Minibinder edits against an archaeal HTH hxlR-type domain-containing protein

Target sequence (possibly a single domain of the protein): MRATHGSALNLRSQIETHPHTEQVARLQQECDPVFARVDKLLALLNKSKLLHILYLLNAKQRPMRFTELKQLVDSSSTTVSRRLEELEKNGLITRRVVGTYPKTVEYNMTEDARCLAPTIQSMYDWIVERDVALV

Starting minibinder, 91 residues: GPSPELRRQYENAFLLYLMRAQRIAQQAQEQGFDADAVVDAILALAIDDDGDGDEQATLRRFLSRNPSARRSLRRERRRFRRIRRIYRAAQ

The predicted pose of the binder on its target:
């Protein structure tokens, strides 16, 4: 059902529906959620030290504790803590309490994150192999 | 303190070094070496840490059998340490 406007708009300006603008807005509302998820993934991966933590966990092939991670990525406790929370929230690592006195927490990659690592590696390989100047 | 650009360059160089360490650890595991020891040895080489003598020996044995990996690690270590030196001097 389409609403019709009266003829008061003989002063046709772009104010009446801008068919191009409305069509673009409608297409944006109908965009595949995959694109939104790709954007979120790229924003996550671009955060300082996030990939360092991920690849360190992948390389060590065992759960790691917070203090070990902090030392090896050479970053503040606040930054490392935030990145670990972000990684856990997005299902890329797990956090497990493995001791109760003192409380001991370990972090490990999920299978999803292990599957993601080769994809990220390919982007870096492409840069090295193709020598593309990005500006 | 280091500029934002220098900090980003350092972070990228460190990430590339970690990616190399992962590839080498995977190769080492496939040949029956202790991947964790190999990773620790590679990381120690990046920061002038003496490292564990047994871990360094494990890495040396692996690299002697894998000259391509040896050359690539040597190149990556040189690149990372150059940037790290500049980065630390700016702190």
């Amino acid at each position: 059902m389409r609403a019709t406007h009266g003829s008061a708009l003989n002063l046709r300006s772009q104010i009446e529906t801008h068919p191009h603008t409305e069509q673009v807005a409608r297409l944006q509302q109908e965009c595949d959620p995959v694109f939104a998820r790709v954007d979120k993934l790229l924003a996550l991966l671009n955060k300082s030290k996030l990939l360092h933590i991920l690849y360190l966990l992948n390389a060590k092939q065992r759960p790691m504790r917070f203090t070990e991670l902090k030392q090896l990525v050479d970053s503040s406790s606040t930054t490392v803590s935030r990145r670990l929370e972000e990684l856990e929230k997005n299902g890329l690592i797990t956090r497990r309490v493995v001791g109760t006195y003192p409380k001991t927490v370990e972090y490990n990659m999920t299978e999803d994150a292990r599957c993601l690592a080769p994809t990220i590696q390919s982007m870096y390989d492409w840069i090295v192999e193709r020598d593309v100047a990005l500006v | 303190g280091p500029s934002p650009e220098l900090r980003r360059q350092y972070e990228n160089a460190f990430l590339l070094y970690l990616m190399r360490a992962q590839r080498i650890a995977q190769q080492a595991q496939e040949q029956g070496f202790d991947a964790d020891a190999v990773v620790d040895a590679i990381l120690a080489l990046a920061i002038d840490d003496d490292g564990d003598g047994d871990e360094q020996a494990t890495l040396r044995r692996f690299l002697s059998r894998n000259p391509s990996a040896r050359r690539s690690l040597r190149r990556e270590r040189r690149r990372f340490r150059r940037i790290r030196r500049i980065y630390r001097a700016a702190q």

The site is mostly helical. On binder helix 1, Leu15, Leu16, Leu18 and Met19 cover a patch formed by target Leu51, His52, Tyr55, Gln121 and Tyr124. Polar contacts flank it, with binder Glu11 meeting target Ser48, Lys49 and His52, and binder Arg23 pairing with target Asp125. Binder helix 2 brings Asp36, Val39 and Asp40 to target Ala59, Lys60 and Arg62.

All structures here are computed, and every binding outcome is a prediction drawn from them, not a measurement. Each candidate is built on and compared with the baseline, the best design so far.

1. Predicted binding verdict on Q29S+D36T: worsened. Binder Gln29 hydrogen-bonds to target Gln61, and binder Asp36 forms salt bridges with target Lys60 and Arg62. The shorter serine and neutral threonine keep none of these bonds, and binder Phe14 also loses target Val73. Either edit could be responsible.

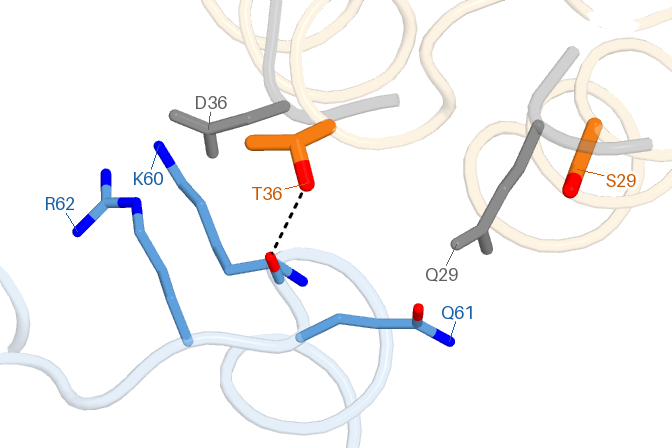
D36T and Q29S near target Lys60, Gln61 and Arg62, with old side chains gray, new ones orange and target residues blue. Here and below, any dashes link polar atoms that lie close in one sampled model; the text follows the consensus of the predictions, so the two can differ.

2. With F14T+L15F, the binder is expected to bind far less tightly. In the baseline, binder Phe14 rests on target His52 and Val73, while binder Leu15 nestles among target Leu51, His52, Tyr55 and Tyr124. The candidate cannot be placed reliably on the target, so crowding by the larger ring at position 15 is only a guess.

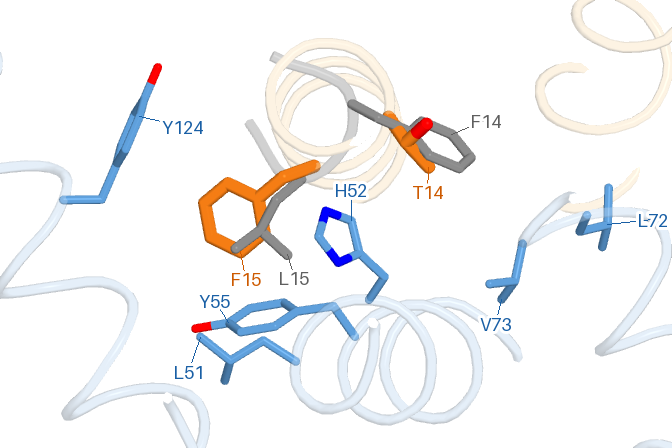
L15F and F14T beside target Leu51, His52, Tyr55, Val73 and Tyr124.

3. Flag on A35S: predicted affinity gain. Neither alanine nor serine at this position in binder helix 2 holds a lasting contact with the target. Serine adds a small hydrogen-bonding group, but the contacts do not explain the gain. A35S enters the baseline.

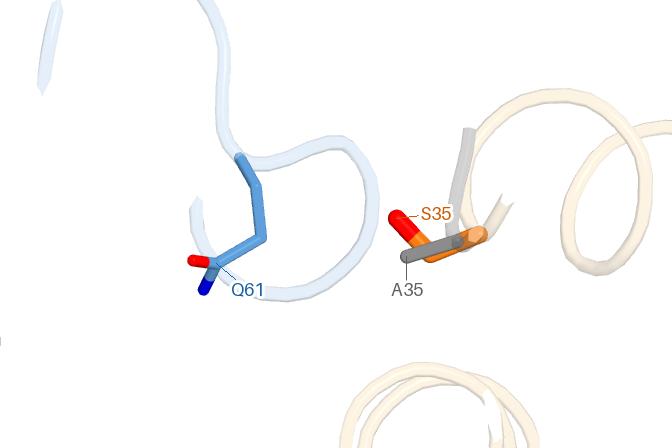
A35S shown with target Gln61.

4. Assessed for target binding, E11R+F14R+Q22A+R23F is predicted to bind less strongly than the baseline. Binder Arg11 lacks the glutamate's hydrogen bond to target Ser48. Binder Arg14 bonds to the backbone of target Leu72 and Val73 but brings positive charge close to target Lys49. Binder Ala22 retains only target Ala59, and binder Phe23 gives up the salt bridge to target Asp125. Poorer charge matching plausibly outweighs the new contacts farther along helix 1.

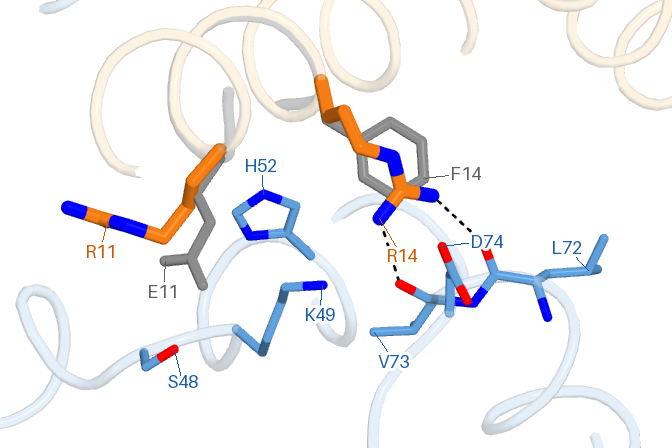
F14R and E11R beside target Ser48, Lys49, His52, Leu72 and Val73.

5. M19V+Q22W makes predicted binding weaker. Binder Met19 spans target Tyr55, Gln121 and Tyr124, whereas the short, branched valine reaches only Tyr55. Binder Trp22 keeps the glutamine's packing partners and adds target Ala117, Pro118 and Gln121. That extra coverage may fail to repay the loss at position 19, or the bulky ring may carry its own cost.

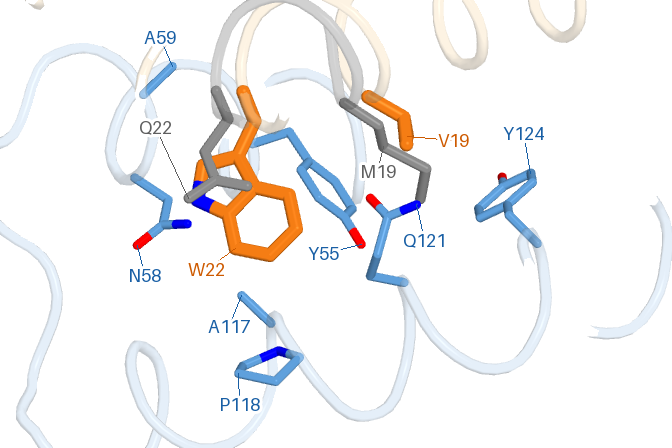
Q22W and M19V among target Tyr55, Asn58, Ala59, Pro118, Gln121 and Tyr124.

6. Scoring L16P suggests poorer binding to the target. Binder Leu16 lies against target Tyr124, which proline only grazes. Proline also lacks the backbone NH that a helix uses for hydrogen bonding and may distort helix 1. Contacts shift elsewhere too: binder Asp36 loses target Lys60, while binder Asp40 gains target Arg62.

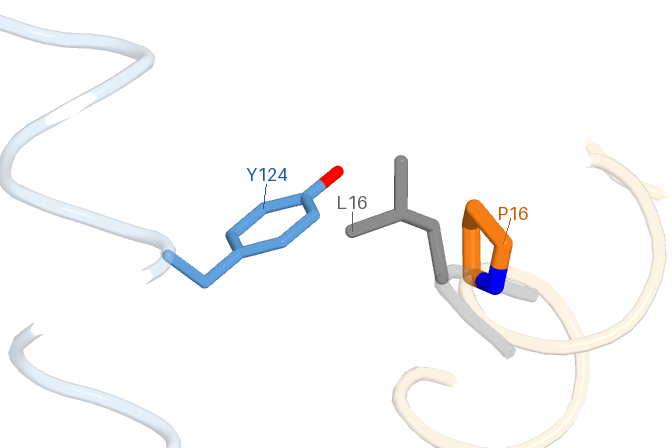
L16P beside target Tyr124.

7. Predicted binding verdict on E11F: greatly worsened. Binder Glu11 hydrogen-bonds to target Ser48, lies along target Lys49 and shares a backbone hydrogen bond with target His52. The candidate yields no dependable bound structure. A nonpolar ring probably suits this polar, positively charged corner poorly.

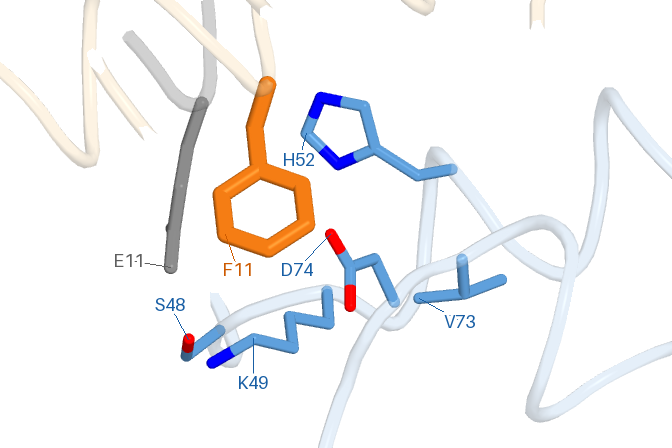
E11F near target Ser48, Lys49 and His52.

8. With F14L+L16P+M19S+R20K, the binder is expected to bind much less tightly. Binder Phe14, Leu16 and Met19 all touch the target in the baseline, while Arg20 has no stable partner there. The candidate's placement is too uncertain to read new contacts. A proline in the helix and lost hydrophobic cover over target Tyr55 and Tyr124 are plausible causes.

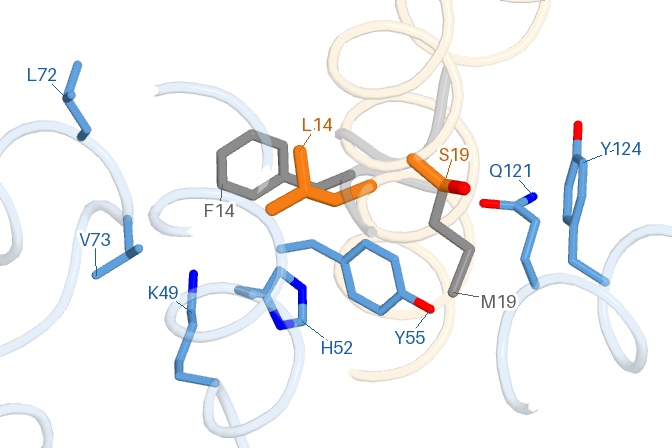
F14L and M19S, laid onto the baseline's pose, near target His52, Tyr55, Val73, Gln121 and Tyr124.

9. Flag on D36A+E76Q: predicted affinity loss. Alanine removes the salt bridges from binder Asp36 to target Lys60 and Arg62. Binder Phe14 and Arg23 also lose their packing against target Val73 and Gln121, respectively. Position 76, in binder helix 4, stays out of the interface. Both edits remove negative charge, and their effects cannot be separated.

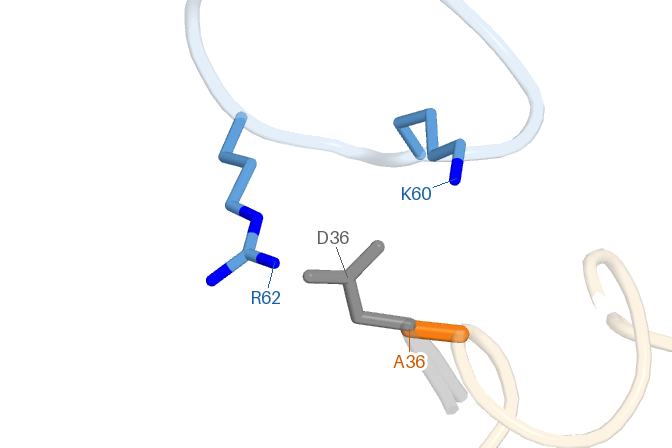
D36A near target Lys60 and Arg62.

10. Assessed for target binding, E11R+F14A+L16V+R79Q is predicted to bind far less strongly than the baseline. The edits reverse a charge beside target Lys49 and shorten side chains that touch target His52, Val73 and Tyr124. Binder Arg79 is outside the interface. No trustworthy complex emerges, so repulsion and thinner packing remain conjecture.

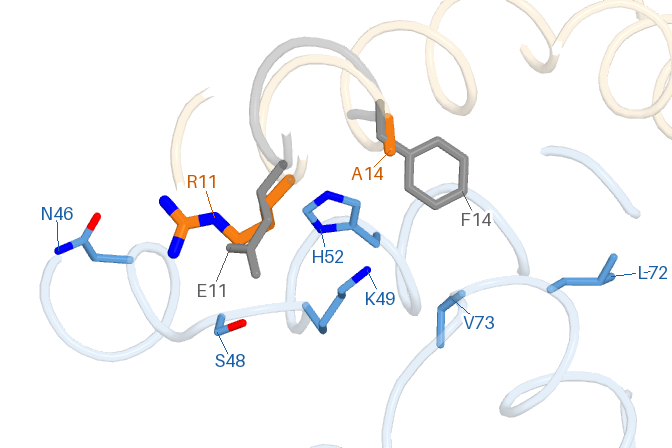
E11R and F14A, laid onto the baseline's pose, near target Ser48, Lys49, His52 and Val73.

11. Q22S makes predicted binding stronger. Binder Gln22 leans on target Tyr55, Asn58 and Ala59 without a hydrogen bond. Serine gives up Tyr55, keeps the other two and hydrogen-bonds to Asn58. Binder Ala25 now reaches target Ala59, although binder Glu11 loses its bond to target Ser48. The small polar side chain may let this part of the helix settle closer. Q22S is carried forward.

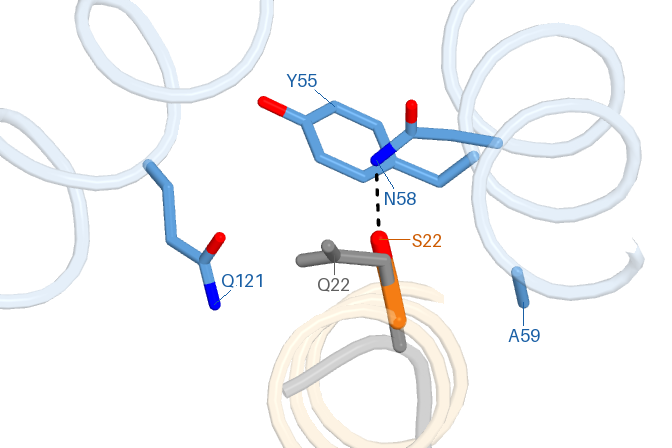
Q22S beside target Tyr55, Asn58, Ala59 and Gln121.

12. Scoring F14A+M19F+R23F+D40N suggests much poorer binding to the target. Binder Ala14 only brushes target His52, while binder Phe19 keeps the methionine's packing partners but loses its backbone hydrogen bond to target Gln121. Binder Phe23 cannot pair with target Asp125, and binder Asn40 reduces the salt bridge with target Lys60 to a hydrogen bond. The lost charge pairs may contribute, but no edit is isolated.

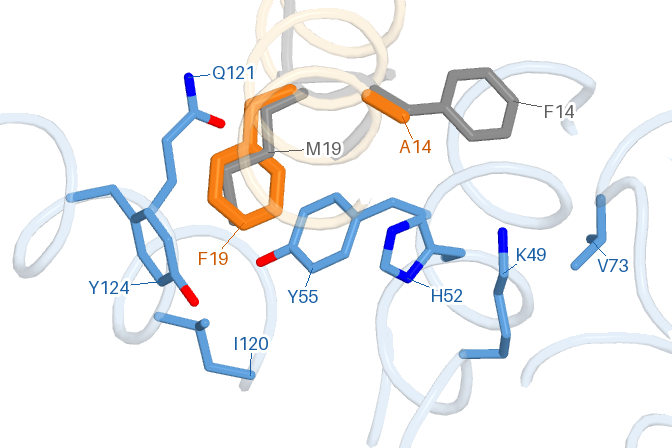
M19F and F14A near target His52, Tyr55, Val73, Gln121 and Tyr124.

13. Predicted binding verdict on M19F: worsened. Binder Phe19 touches target Tyr55, Gln121 and Tyr124 as methionine does, and the backbone hydrogen bond survives. However, binder Arg23 no longer rests on target Gln121. A rigid ring probably fits this space less well than a flexible chain.

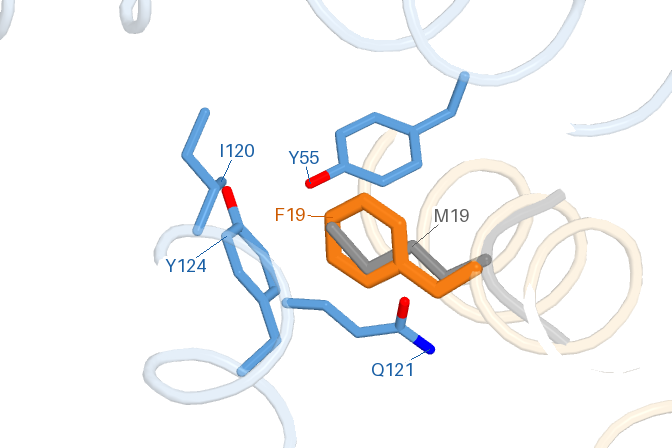
M19F among target Tyr55, Ile120, Gln121 and Tyr124.

14. With F14R+M19F+V39L+E76I, the binder is expected to bind far less tightly. Binder Arg14 again bonds to the target backbone while approaching the like charge of target Lys49, and M19F is already unfavorable alone. Binder Leu39 adds target Lys60, and binder Ile76 stays clear of the interface. Some new contacts appear elsewhere, but binder Leu16 loses target Tyr124, binder Leu18 loses target His52, and binder Ser22 loses its bond to target Asn58. This suggests that helix 1 sits differently.

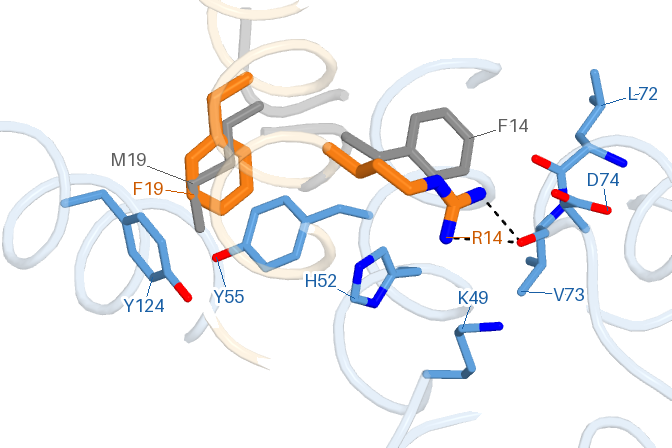
M19F and F14R near target Lys49, His52, Tyr55, Leu72, Val73 and Tyr124.

15. Flag on Y10F+M19F: large predicted affinity loss. Without its hydroxyl, binder residue 10 loses a faint contact with target Asp74. Binder Phe19 keeps the methionine's partners, but binder Ser22 and Ala25 come away from target Ala59, and binder Gln29 loses its bond to target Gln61. The drop exceeds that of M19F alone, suggesting that the hydroxyl matters, at least alongside that edit.

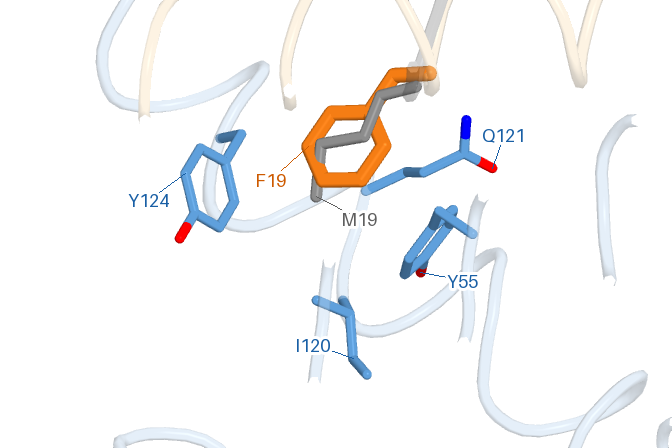
M19F beside target Tyr55, Ile120, Gln121 and Tyr124.

16. Assessed for target binding, E11Q+L15M is predicted to bind much less strongly than the baseline. Binder Gln11 still meets target Lys49 and His52, and binder Met15 still meets target Leu51, His52 and Tyr124, so the contacts leave the drop unexplained. The missing negative charge or the loss of leucine's branched shape could be the cause.

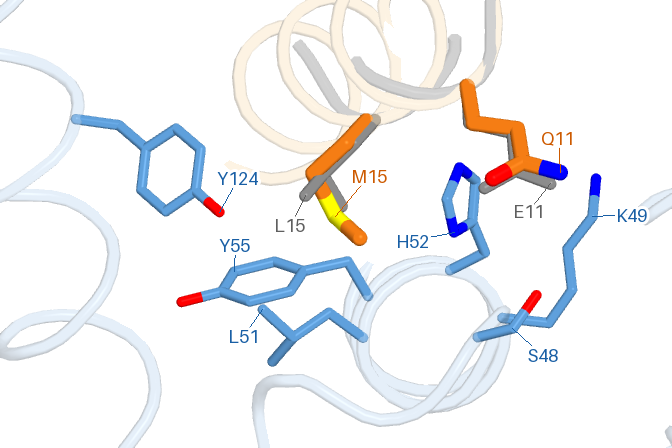
L15M and E11Q near target Lys49, Leu51, His52 and Tyr124.

17. D36A+I86E makes predicted binding stronger. In this baseline binder Asp36 pairs only with target Arg62, and alanine removes that bridge. Position 86, in binder helix 4, has no persistent target contact before or after. The contacts do not account for the gain. Unlike candidate 9, this pair preserves net charge, which may matter, although the baseline also differs. Both edits are kept.

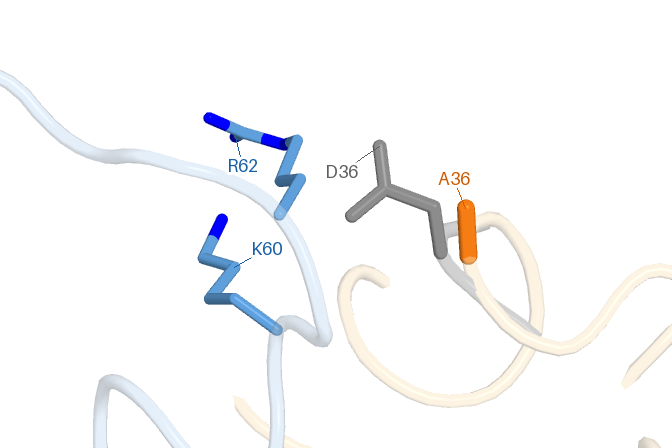
D36A shown with target Lys60 and Arg62.

18. Scoring S22L+L43D suggests far poorer binding to the target. Binder Leu22 touches target Tyr55, Asn58 and Ala59 but cannot make the serine's hydrogen bond. Binder Asp43 forms a salt bridge with target Lys60, where leucine only skims target Leu56 and Lys60. Added bulk at position 22, the lost bond, or a charge near a hydrophobic surface may outweigh the new bridge.

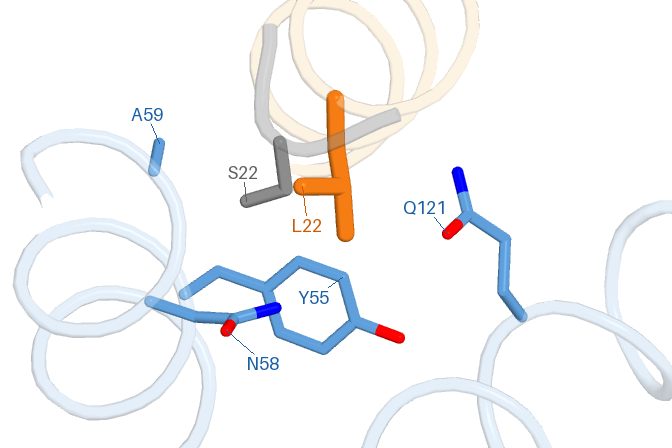
S22L beside target Tyr55, Asn58, Ala59 and Gln121.

19. Predicted binding verdict on F14A+R20Q+D48G+I83L: improved. Binder Phe14 covers target His52, Leu72 and Val73, whereas alanine hardly reaches His52. Binder Leu18 gains target Leu56, and binder Met19 loses its packing against target Gln121. Binder residue 20 stays at the fringe, and neither loop position 48 nor helix 4 position 83 engages the target. No single edit can be credited, but the ring at position 14 appears dispensable in this combination. All four edits are kept.

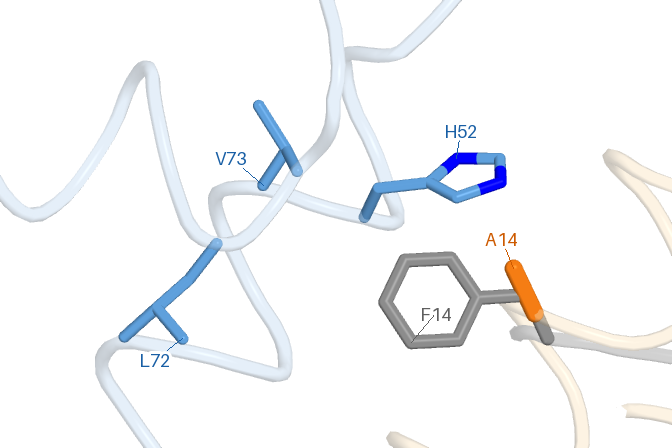
F14A near target His52, Leu72 and Val73.

Candidate 19 is the best design overall. It carries F14A+R20Q+Q22S+A35S+D36A+D48G+I83L+I86E, has a confidently modeled interface and is predicted to bind far better than the start.

Final sequence: GPSPELRRQYENAALLYLMQASRIAQQAQEQGFDSAAVVDAILALAIGDDGDGDEQATLRRFLSRNPSARRSLRRERRRFRRLRREYRAAQ

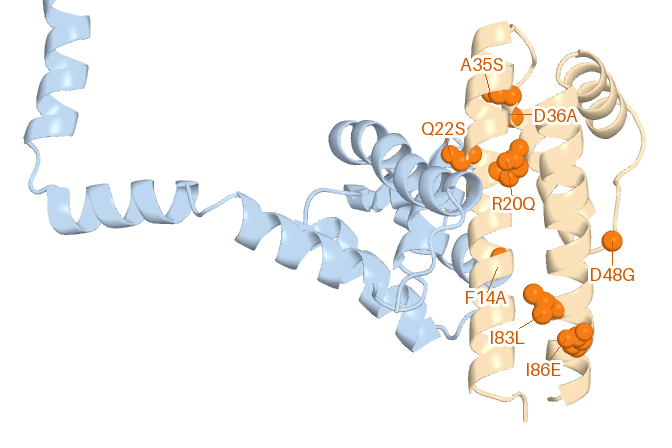
The whole final complex, with the target pale blue, the binder pale orange and side chains that differ from the start as orange spheres.

The predictions favor an unbroken helix with an aliphatic face: binder Leu15, Leu16, Leu18 and a flexible Met19 over target Leu51, His52, Tyr55, Leu56 and Tyr124. Beside that face, they favor a small hydrogen-bonding residue at binder position 22, where serine meets target Asn58.

Around the edge, the favored design pairs complementary groups. Binder Glu11 lies by target Lys49, and binder Arg23, Asp40 and Arg88 form salt bridges with target Asp125, Lys60 and Asp74, respectively. In the final model, binder Tyr10 hydrogen-bonds to target Asp74 and binder Ser35 to target Gln61, while binder Val39 and Leu43 lie against target Lys60. Binder positions 14 and 36 can be alanine, though this depends on the accompanying edits.

Single edits argue against phenylalanine at binder position 11 or 19 and proline at 16. With less certainty, because the edits come in groups, the predictions also disfavor replacing binder Tyr10, Leu15 or Arg23, shortening Met19, putting a bulky hydrophobic residue at position 22, and placing positive charge beside target Lys49.